A binder for this site has to cover exposed aromatic, proline and aliphatic side chains, many of them on loops, while also accommodating polar backbone and nearby glutamates. The target is immunity protein 35 of a polymorphic toxin system from Micromonosporaceae, and the binder is an antibody Fv. The structures and the effect of each substitution are computed, not measured.

Target sequence: MVSLDEARAAAERFLDLQVRPQHPYTVVILGEYVEDEGDAWLFPYNGTGYIERNDPTEMMLGNYPIRVLKETGAADFSEQ

Starting design: VH: EVTLKESGPALVKPTQTLTLTCTFSGFSFSHYGMAMGWIRQPPGKALEWLANIFSEDLKFYNPSLKNRLTISKDTSKNQVVLTMTNMDPVDTATYYCARFGNRSIKVWGQGTMVTVSS VL: DIQMTQSPSSLSASVGDRVTITCLASEDIGNHVAWYQQKPGKAPKLLIYAADYLESGVPSRFSGSGSGTDYTLTISSLQPEDFATYYCQQLLSAMVTFGGGTKVEIK

The predicted pose of the binder on its target:
């Protein structure tokens, strides 16, 4: 079982490898909206231009939270 | 099972306002960053995105139609609603409700055909 | 506003042929490309997301590739059930754009 802090670190590594290289804008985890799904944590993320300036060109669509399994710490895109 | 069902009039007269309702089931529209929206397709033509709405109630519209569209939701009824003003025969199309997944549209409704004619 | 230019608009091919459909984005969209199949009278169906990930249940003869502005859907060996129109879509941001579609006809 991984802690929330370990799960957050896994989500950050996932963003660095799978998300941030694909975007021309800065992407951050929205820490205040992290959700506990029981067997996983959900880490929402979005562009800082959207968060700080309401800039729609930096607001991601279809970027459902990163899902980190509590048992293994494995991170992936959530597929609802 | 996730399902989306569009409902609304099949026939609308020019200048009237169209209201379409998407009733969804099989999920809660509650997680931050979840998105639903509307896409239309005139007969024999390409898909055209109209609007999307996020669970946190942010809304975005196709710029070419922005002054005619309003999207809203009622989570207590599991509904997303599209309103389109000043309908014209060129707006004749099948209208689809959609739920967005990661970097795609994961679920489409069956679509509802709306004909605009006098 | 990101434009997606899809080509060809239509093509005819024989069963067993390799079919390639391209989309060009007006700016770098990363891997934020999805591909859909639509049969007459039906809603579109997701085939490929994130440029090259195959959706569950989609036959392995479908594949996606590309980067930056240039993206391709490939059908490695066309089957009779692959008669359809194919659309690309970008979803880099909240402002969504579809390609114009490619109608695939079997000859």
């Amino acid at each position: 079982m991984v802690s929330l802090d370990e799960a957050r670190a896994a989500a950050e590594r996932f963003l660095d490898l799978q998300v941030r290289p694909q975007h021309p804008y800065t992407v951050v985890i929205l820490g205040e909206y992290v959700e506990d799904e029981g067997d996983a944590w959900l880490f929402p993320y979005n562009g800082t231009g959207y968060i700080e300036r309401n800039d729609p060109t930096e607001m991601m669509l279809g970027n459902y939270p990163i899902r980190v399994l509590k048992e293994t710490g494995a991170a992936d895109f959530s597929e609802q | 099972e996730v399902t989306l069902k569009e409902s609304g009039p099949a026939l609308v007269k020019p200048t009237q306002t169209l209201t379409l309702t998407c009733t969804f089931s099989g999920f809660s529209f509650s997680h931050y960053g979840m998105a639903m929206g509307w896409i239309r397709q005139p007969p024999g033509k390409a898909l055209e995105w109209l609007a999307n709405i996020f669970s946190e109630d942010l809304k975005f519209y196709n710029p070419s139609l922005k002054n005619r569209l309003t999207i809203s939701k009622d989570t207590s009824k599991n509904q997303v609603v599209l309103t389109m003003t000043n309908m014209d025969p060129v707006d004749t199309a099948t209208y689809y409700c959609a739920r967005f997944g990661n970097r795609s549209i994961k679920v489409w409704g069956q679509g509802t055909m709306v004909t605009v004619s006098s | 506003d990101i434009q997606m230019t899809q080509s060809p608009s239509s093509l005819s091919a024989s069963v067993g042929d390799r079919v390639t459909i391209t989309c060009l984005a007006s700016e770098d969209i990363g891997n934020h490309v999805a591909w859909y199949q639509q049969k007459p009278g039906k809603a579109p169906k997701l085939l490929i997301y994130a440029a090259d990930y195959l959706e569950s249940g989609v036959p392995s003869r479908f594949s996606g590739s590309g980067s930056g502005t240039d993206y391709t859907l490939t059908i490695s060996s066309l089957q009779p059930e692959d008669f359809a129109t194919y659309y690309c879509q970008q979803l880099l941001s909240a402002m969504v754009t579809f390609g114009g579609g490619t109608k695939v006809e079997i000859k």

Numbering runs sequentially along each chain. Binder residues are labelled heavy-chain or light-chain, and the residues they contact belong to the target.

Round 1 tests heavy-chain H31Y and K106L. The histidine hydrogen-bonds to target E35, and the lysine forms a salt bridge with E79. With both substitutions in place, predicted binding is weaker than for the starting design. No reliable pose emerges, though losing polar partners for the glutamates is a plausible cause.

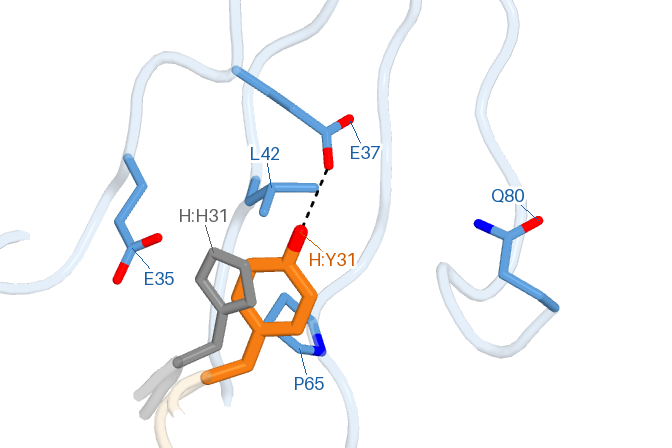
Heavy-chain H31Y near target E35 and Q80, with the old side chain gray, the new one orange and target residues blue. Each close-up shows one of several predicted models, with close polar atoms joined by dashes; the text goes by what most predictions agree on, which may be fewer bonds.

Round 2 tests heavy-chain N102R and light-chain G30Y. The asparagine, in CDR-H3, rests on target F77 and shares a backbone hydrogen bond with G62; the glycine grazes Q22. This variant, set against the start, is a stronger predicted binder and becomes the current lead. Arginine keeps the asparagine's contacts and adds a salt bridge and backbone hydrogen bond to E79, which heavy-chain K106 releases. Tyrosine covers Q22 and P24. Either change could supply the gain.

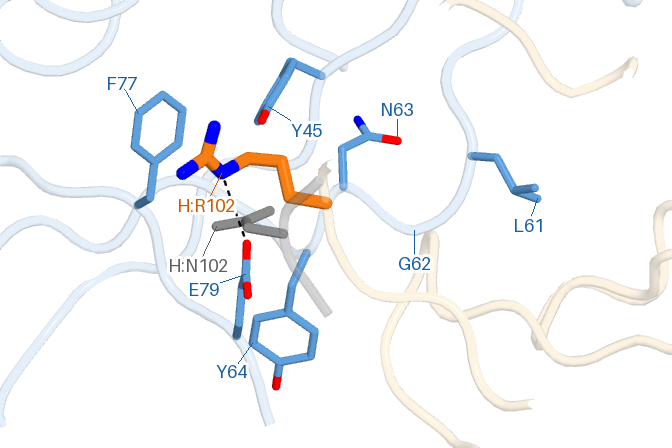
Heavy-chain N102R with target G62, F77 and E79.

Round 3 tests heavy-chain R102S and light-chain Y30K, replacing the arginine at target G62, F77 and E79 and the tyrosine at Q22 and P24. On this prediction, the pair would make binding much weaker. The pose is too uncertain to assign new contacts.

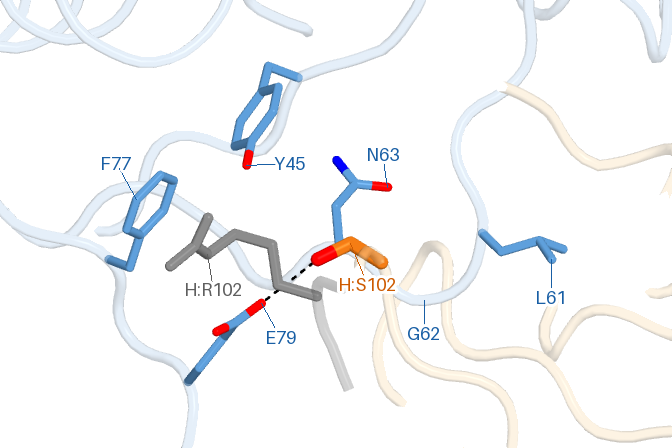
Heavy-chain R102S with target G62, F77 and E79.

Round 4 tests heavy-chain L58S and light-chain L92F. The first leucine lies against target Y50 and M59; the second touches P24 and hydrogen-bonds through its backbone to Y25. Consider this pair, which is predicted to improve binding greatly and is carried forward. Serine hydrogen-bonds to Y50, and phenylalanine lies against P24 and Y25. A polar partner for Y50 and broader ring packing may both contribute.

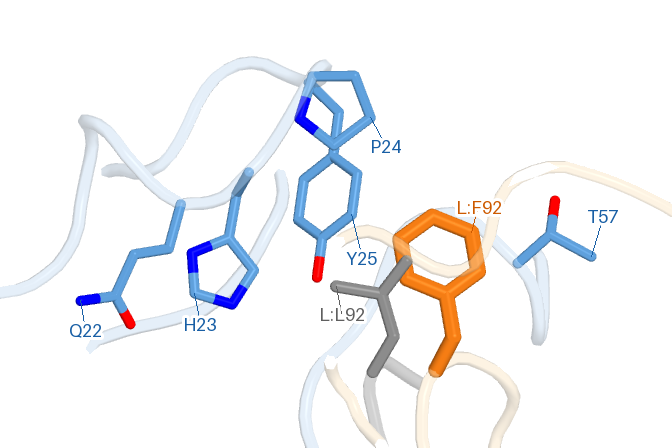
Light-chain L92F with target P24 and Y25.

Round 5 tests light-chain S93V, at a CDR-L3 serine that hydrogen-bonds to the backbone of target P56. Flagging this substitution: probably far looser in the prediction than the current lead. Valine touches T57 but cannot make that bond, and heavy-chain packing on Y50 recedes. Its branched side chain may shift how the Fv sits.

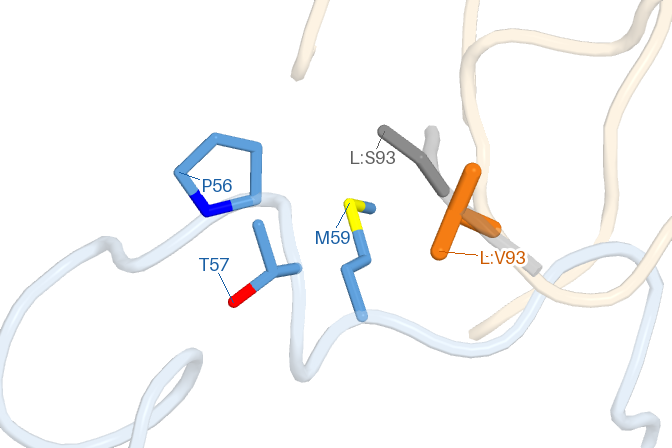
Light-chain S93V with target P56, T57 and M59.

Round 6 tests heavy-chain Y32D and light-chain Y30H. The heavy-chain tyrosine nestles among target L30, Y33, P44 and Y50, while the light-chain one rests on P24. Predicted binding after these substitutions: sharply reduced. Histidine still reaches P24, but aspartate only skims its surroundings, suggesting that a short, charged group suits this largely nonpolar patch poorly.

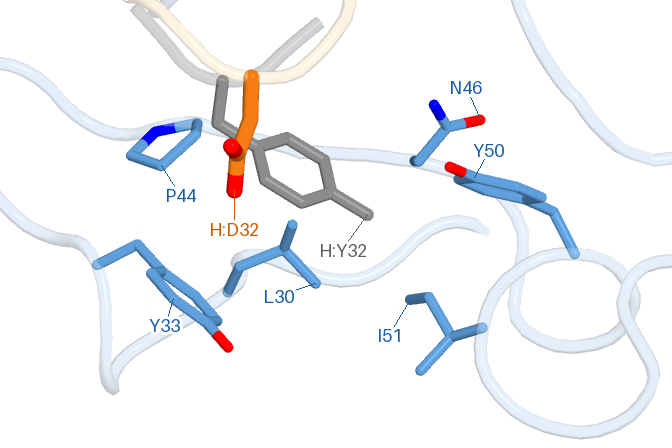
Heavy-chain Y32D with target L30, Y33, P44 and Y50.

Round 7 tests light-chain S93T and A94W. Both old residues hydrogen-bond to the backbone of target P56, and the alanine also sits against P56 and M59. With the pair in place, modelled binding is weaker than for the current lead. Tryptophan keeps the packing without the backbone bond, and threonine makes no lasting contact. Extra bulk may hinder the close approach of the backbones.

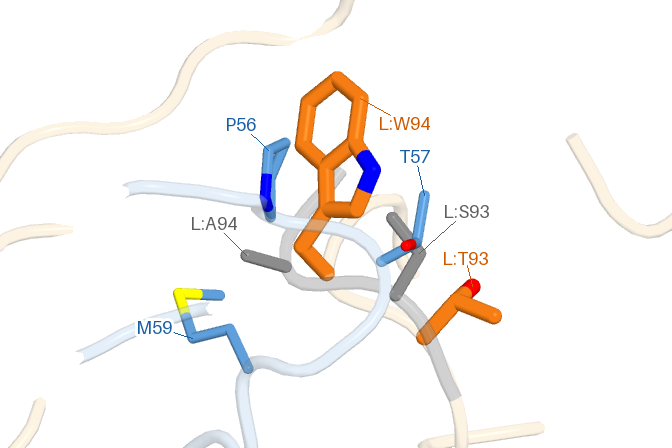
Light-chain S93T and A94W with target P56, T57 and M59.

Round 8 tests heavy-chain S58Y, at the CDR-H2 serine that hydrogen-bonds to target Y50. The variant, set against the current lead, is a weaker predicted binder. Tyrosine touches Y50, N54 and M59, but the hydrogen bond disappears and heavy-chain F60 loses Y50 and N54. The large ring may be crowding its neighbour out.

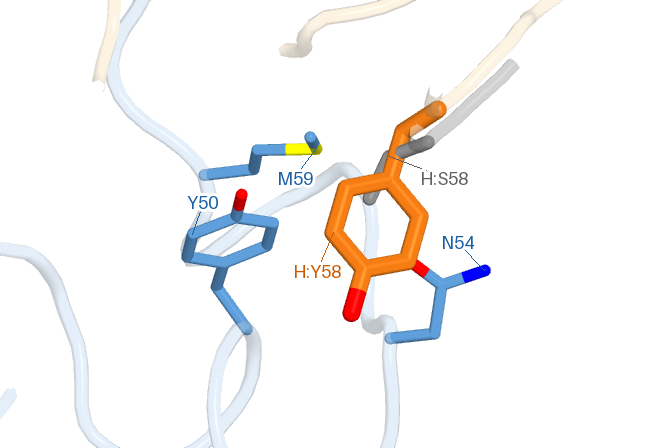
Heavy-chain S58Y with target Y50, N54 and M59.

Round 9 tests heavy-chain F60W and F100Y. The first ring contacts target Y50, N54, P56 and M59, and the second contacts L61. On this prediction, the pair would make binding little different, so the current lead stays. Tryptophan retains all but Y50, and tyrosine retains L61, suggesting that both positions tolerate another aromatic.

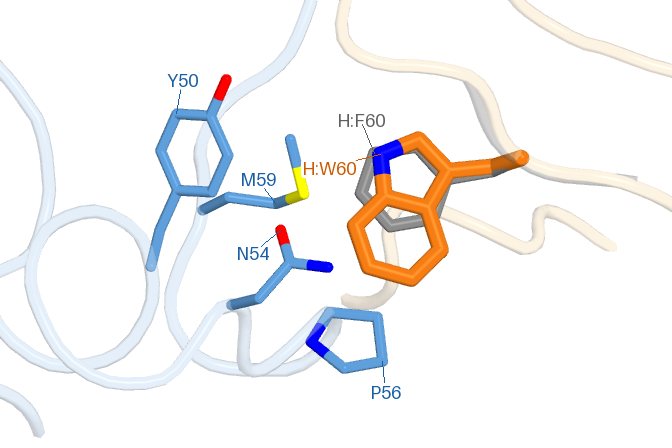
Heavy-chain F60W with target Y50, N54, P56 and M59.

Round 10 tests heavy-chain Y32N and G101A. The tyrosine contacts target L30, Y33, P44 and Y50, while the glycine brushes L61 and G62. Consider this pair, which tends to worsen computed binding. Alanine stays as marginal as glycine, and asparagine holds only P44. Lost ring packing is the likelier cause, although neither substitution is tested alone.

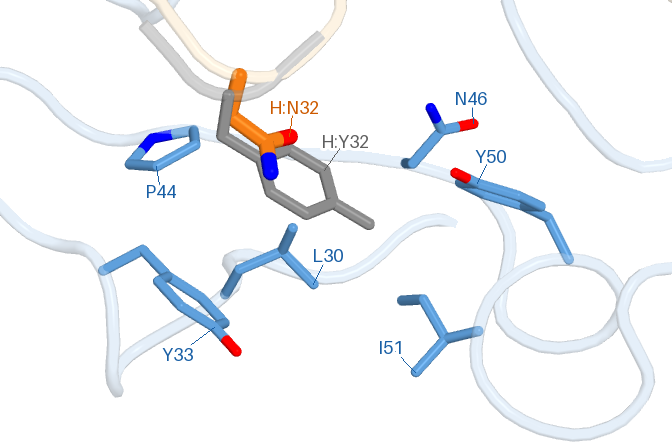
Heavy-chain Y32N with target L30, Y33, P44 and Y50.

Round 11 tests heavy-chain R102K. In the current lead, the arginine lies on target F77 and bonds backbone to backbone with G62. Flagging this substitution: predicted to be looser than the current lead. Lysine keeps F77 but loses the G62 bond. Positive charge alone seems insufficient, and arginine's reach or flat guanidinium group may help seat the loop.

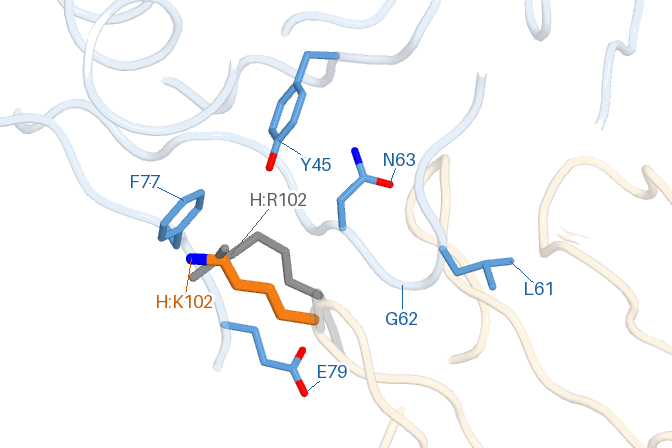
Heavy-chain R102K with target G62, F77 and E79.

Round 12 tests heavy-chain S30R and light-chain H32E. The serine has no consistent target contact; the histidine touches Q22 and hydrogen-bonds to H23. Predicted binding after these substitutions: improved, and both are carried forward. Arginine forms a salt bridge with E35, whereas glutamate only grazes H23. The new charge pair is the more obvious explanation, but its effect is not isolated.

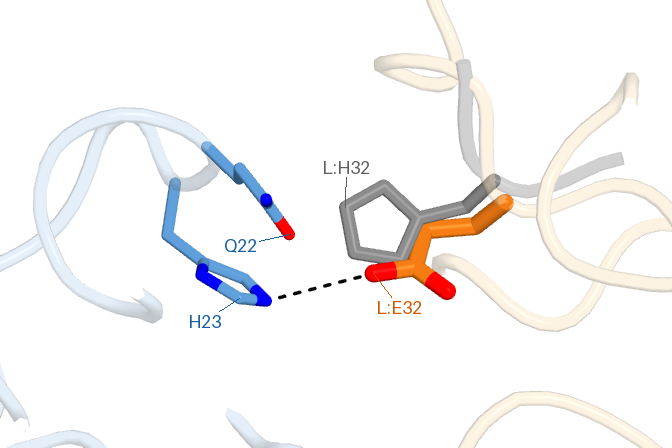
Light-chain H32E with target Q22 and H23.

Round 13 tests heavy-chain R102N and light-chain Y30I. The arginine engages target G62 and F77, and the tyrosine rests on P24. With both substitutions in place, expected binding is much weaker than for the current lead. Isoleucine preserves the P24 contact, but asparagine loses F77 and hardly reaches G62, which points tentatively to the missing arginine.

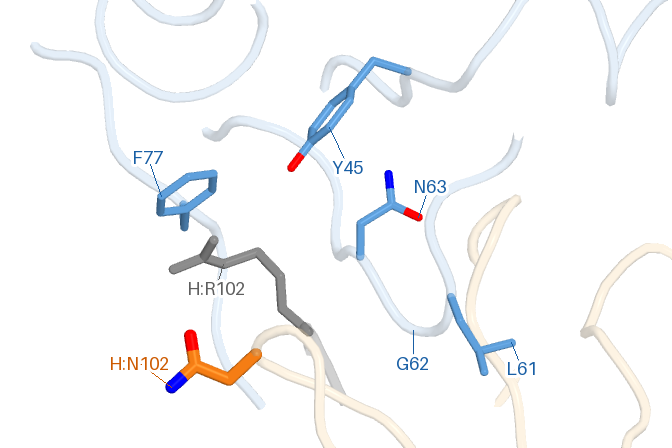
Heavy-chain R102N with target G62 and F77.

Round 14 tests heavy-chain F54A, at a CDR-H2 ring lying against target M59 and L61. The variant, set against the current lead, is a stronger predicted binder and replaces it. Alanine scarcely touches Y50 and M59, but heavy-chain G33 gains a backbone hydrogen bond with N63, and heavy-chain F60 trades Y50 for M59. Removing the ring may let the adjacent loops settle closer.

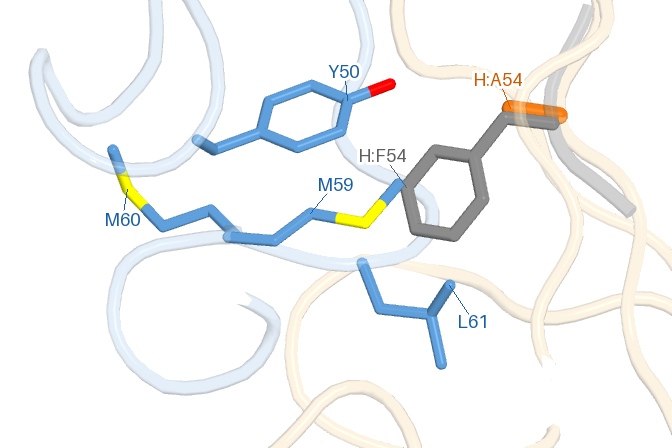
Heavy-chain F54A with target Y50, M59 and L61.

Round 15 tests heavy-chain S58T. The serine now touches target Y50 and hydrogen-bonds to N54. On this prediction, the substitution would leave binding about the same, so serine stays. Threonine touches and hydrogen-bonds to Y50, suggesting that either small hydroxyl side chain serves.

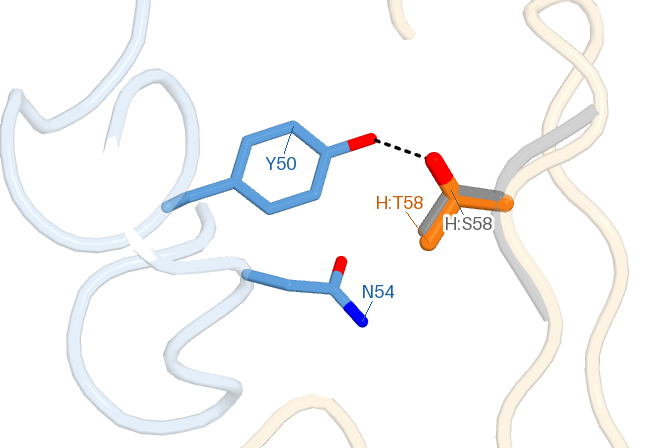
Heavy-chain S58T with target Y50 and N54.

The best design overall comes from round 14. It carries heavy-chain S30R, F54A, L58S and N102R with light-chain G30Y, H32E and L92F. It is predicted to bind far better than the start, and its interface is modelled with confidence.

Final design: VH: EVTLKESGPALVKPTQTLTLTCTFSGFSFRHYGMAMGWIRQPPGKALEWLANIASEDSKFYNPSLKNRLTISKDTSKNQVVLTMTNMDPVDTATYYCARFGRRSIKVWGQGTMVTVSS VL: DIQMTQSPSSLSASVGDRVTITCLASEDIYNEVAWYQQKPGKAPKLLIYAADYLESGVPSRFSGSGSGTDYTLTISSLQPEDFATYYCQQLFSAMVTFGGGTKVEIK

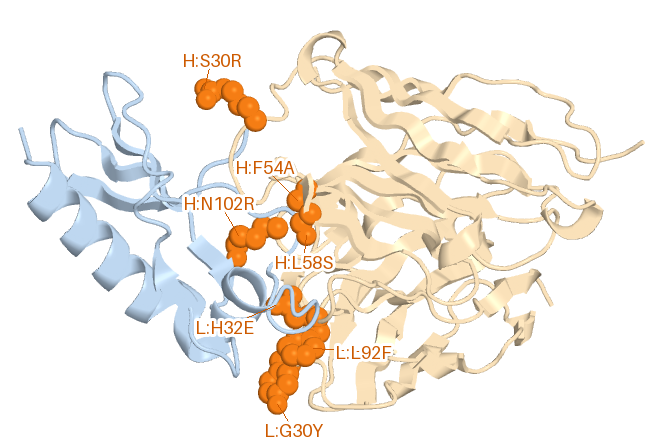
The final complex, with the target pale blue, the binder pale orange and side chains that differ from the start as orange spheres.

The predictions favor aromatic rings over the target's nonpolar patches: heavy-chain Y32 on L30, Y33 and P44, heavy-chain F60 on P56 and M59, heavy-chain F100 on L61, and light-chain Y30 and F92 around P24. They favor arginine at heavy-chain 102, against F77, and probably at heavy-chain 30, opposite E35. Of these preferences, only that for arginine over lysine at heavy-chain 102 rests on a single substitution.

Elsewhere they favor small residues: alanine at heavy-chain 54, serine or threonine at heavy-chain 58, and serine and alanine at light-chain 93 and 94. These appear to leave room for backbone hydrogen bonds to target P56, G62 and N63. The choices they disfavor are short polar side chains at heavy-chain 32, giving up the arginine at heavy-chain 102, large rings at heavy-chain 54 or 58, and branching or bulk at light-chain 93 and 94.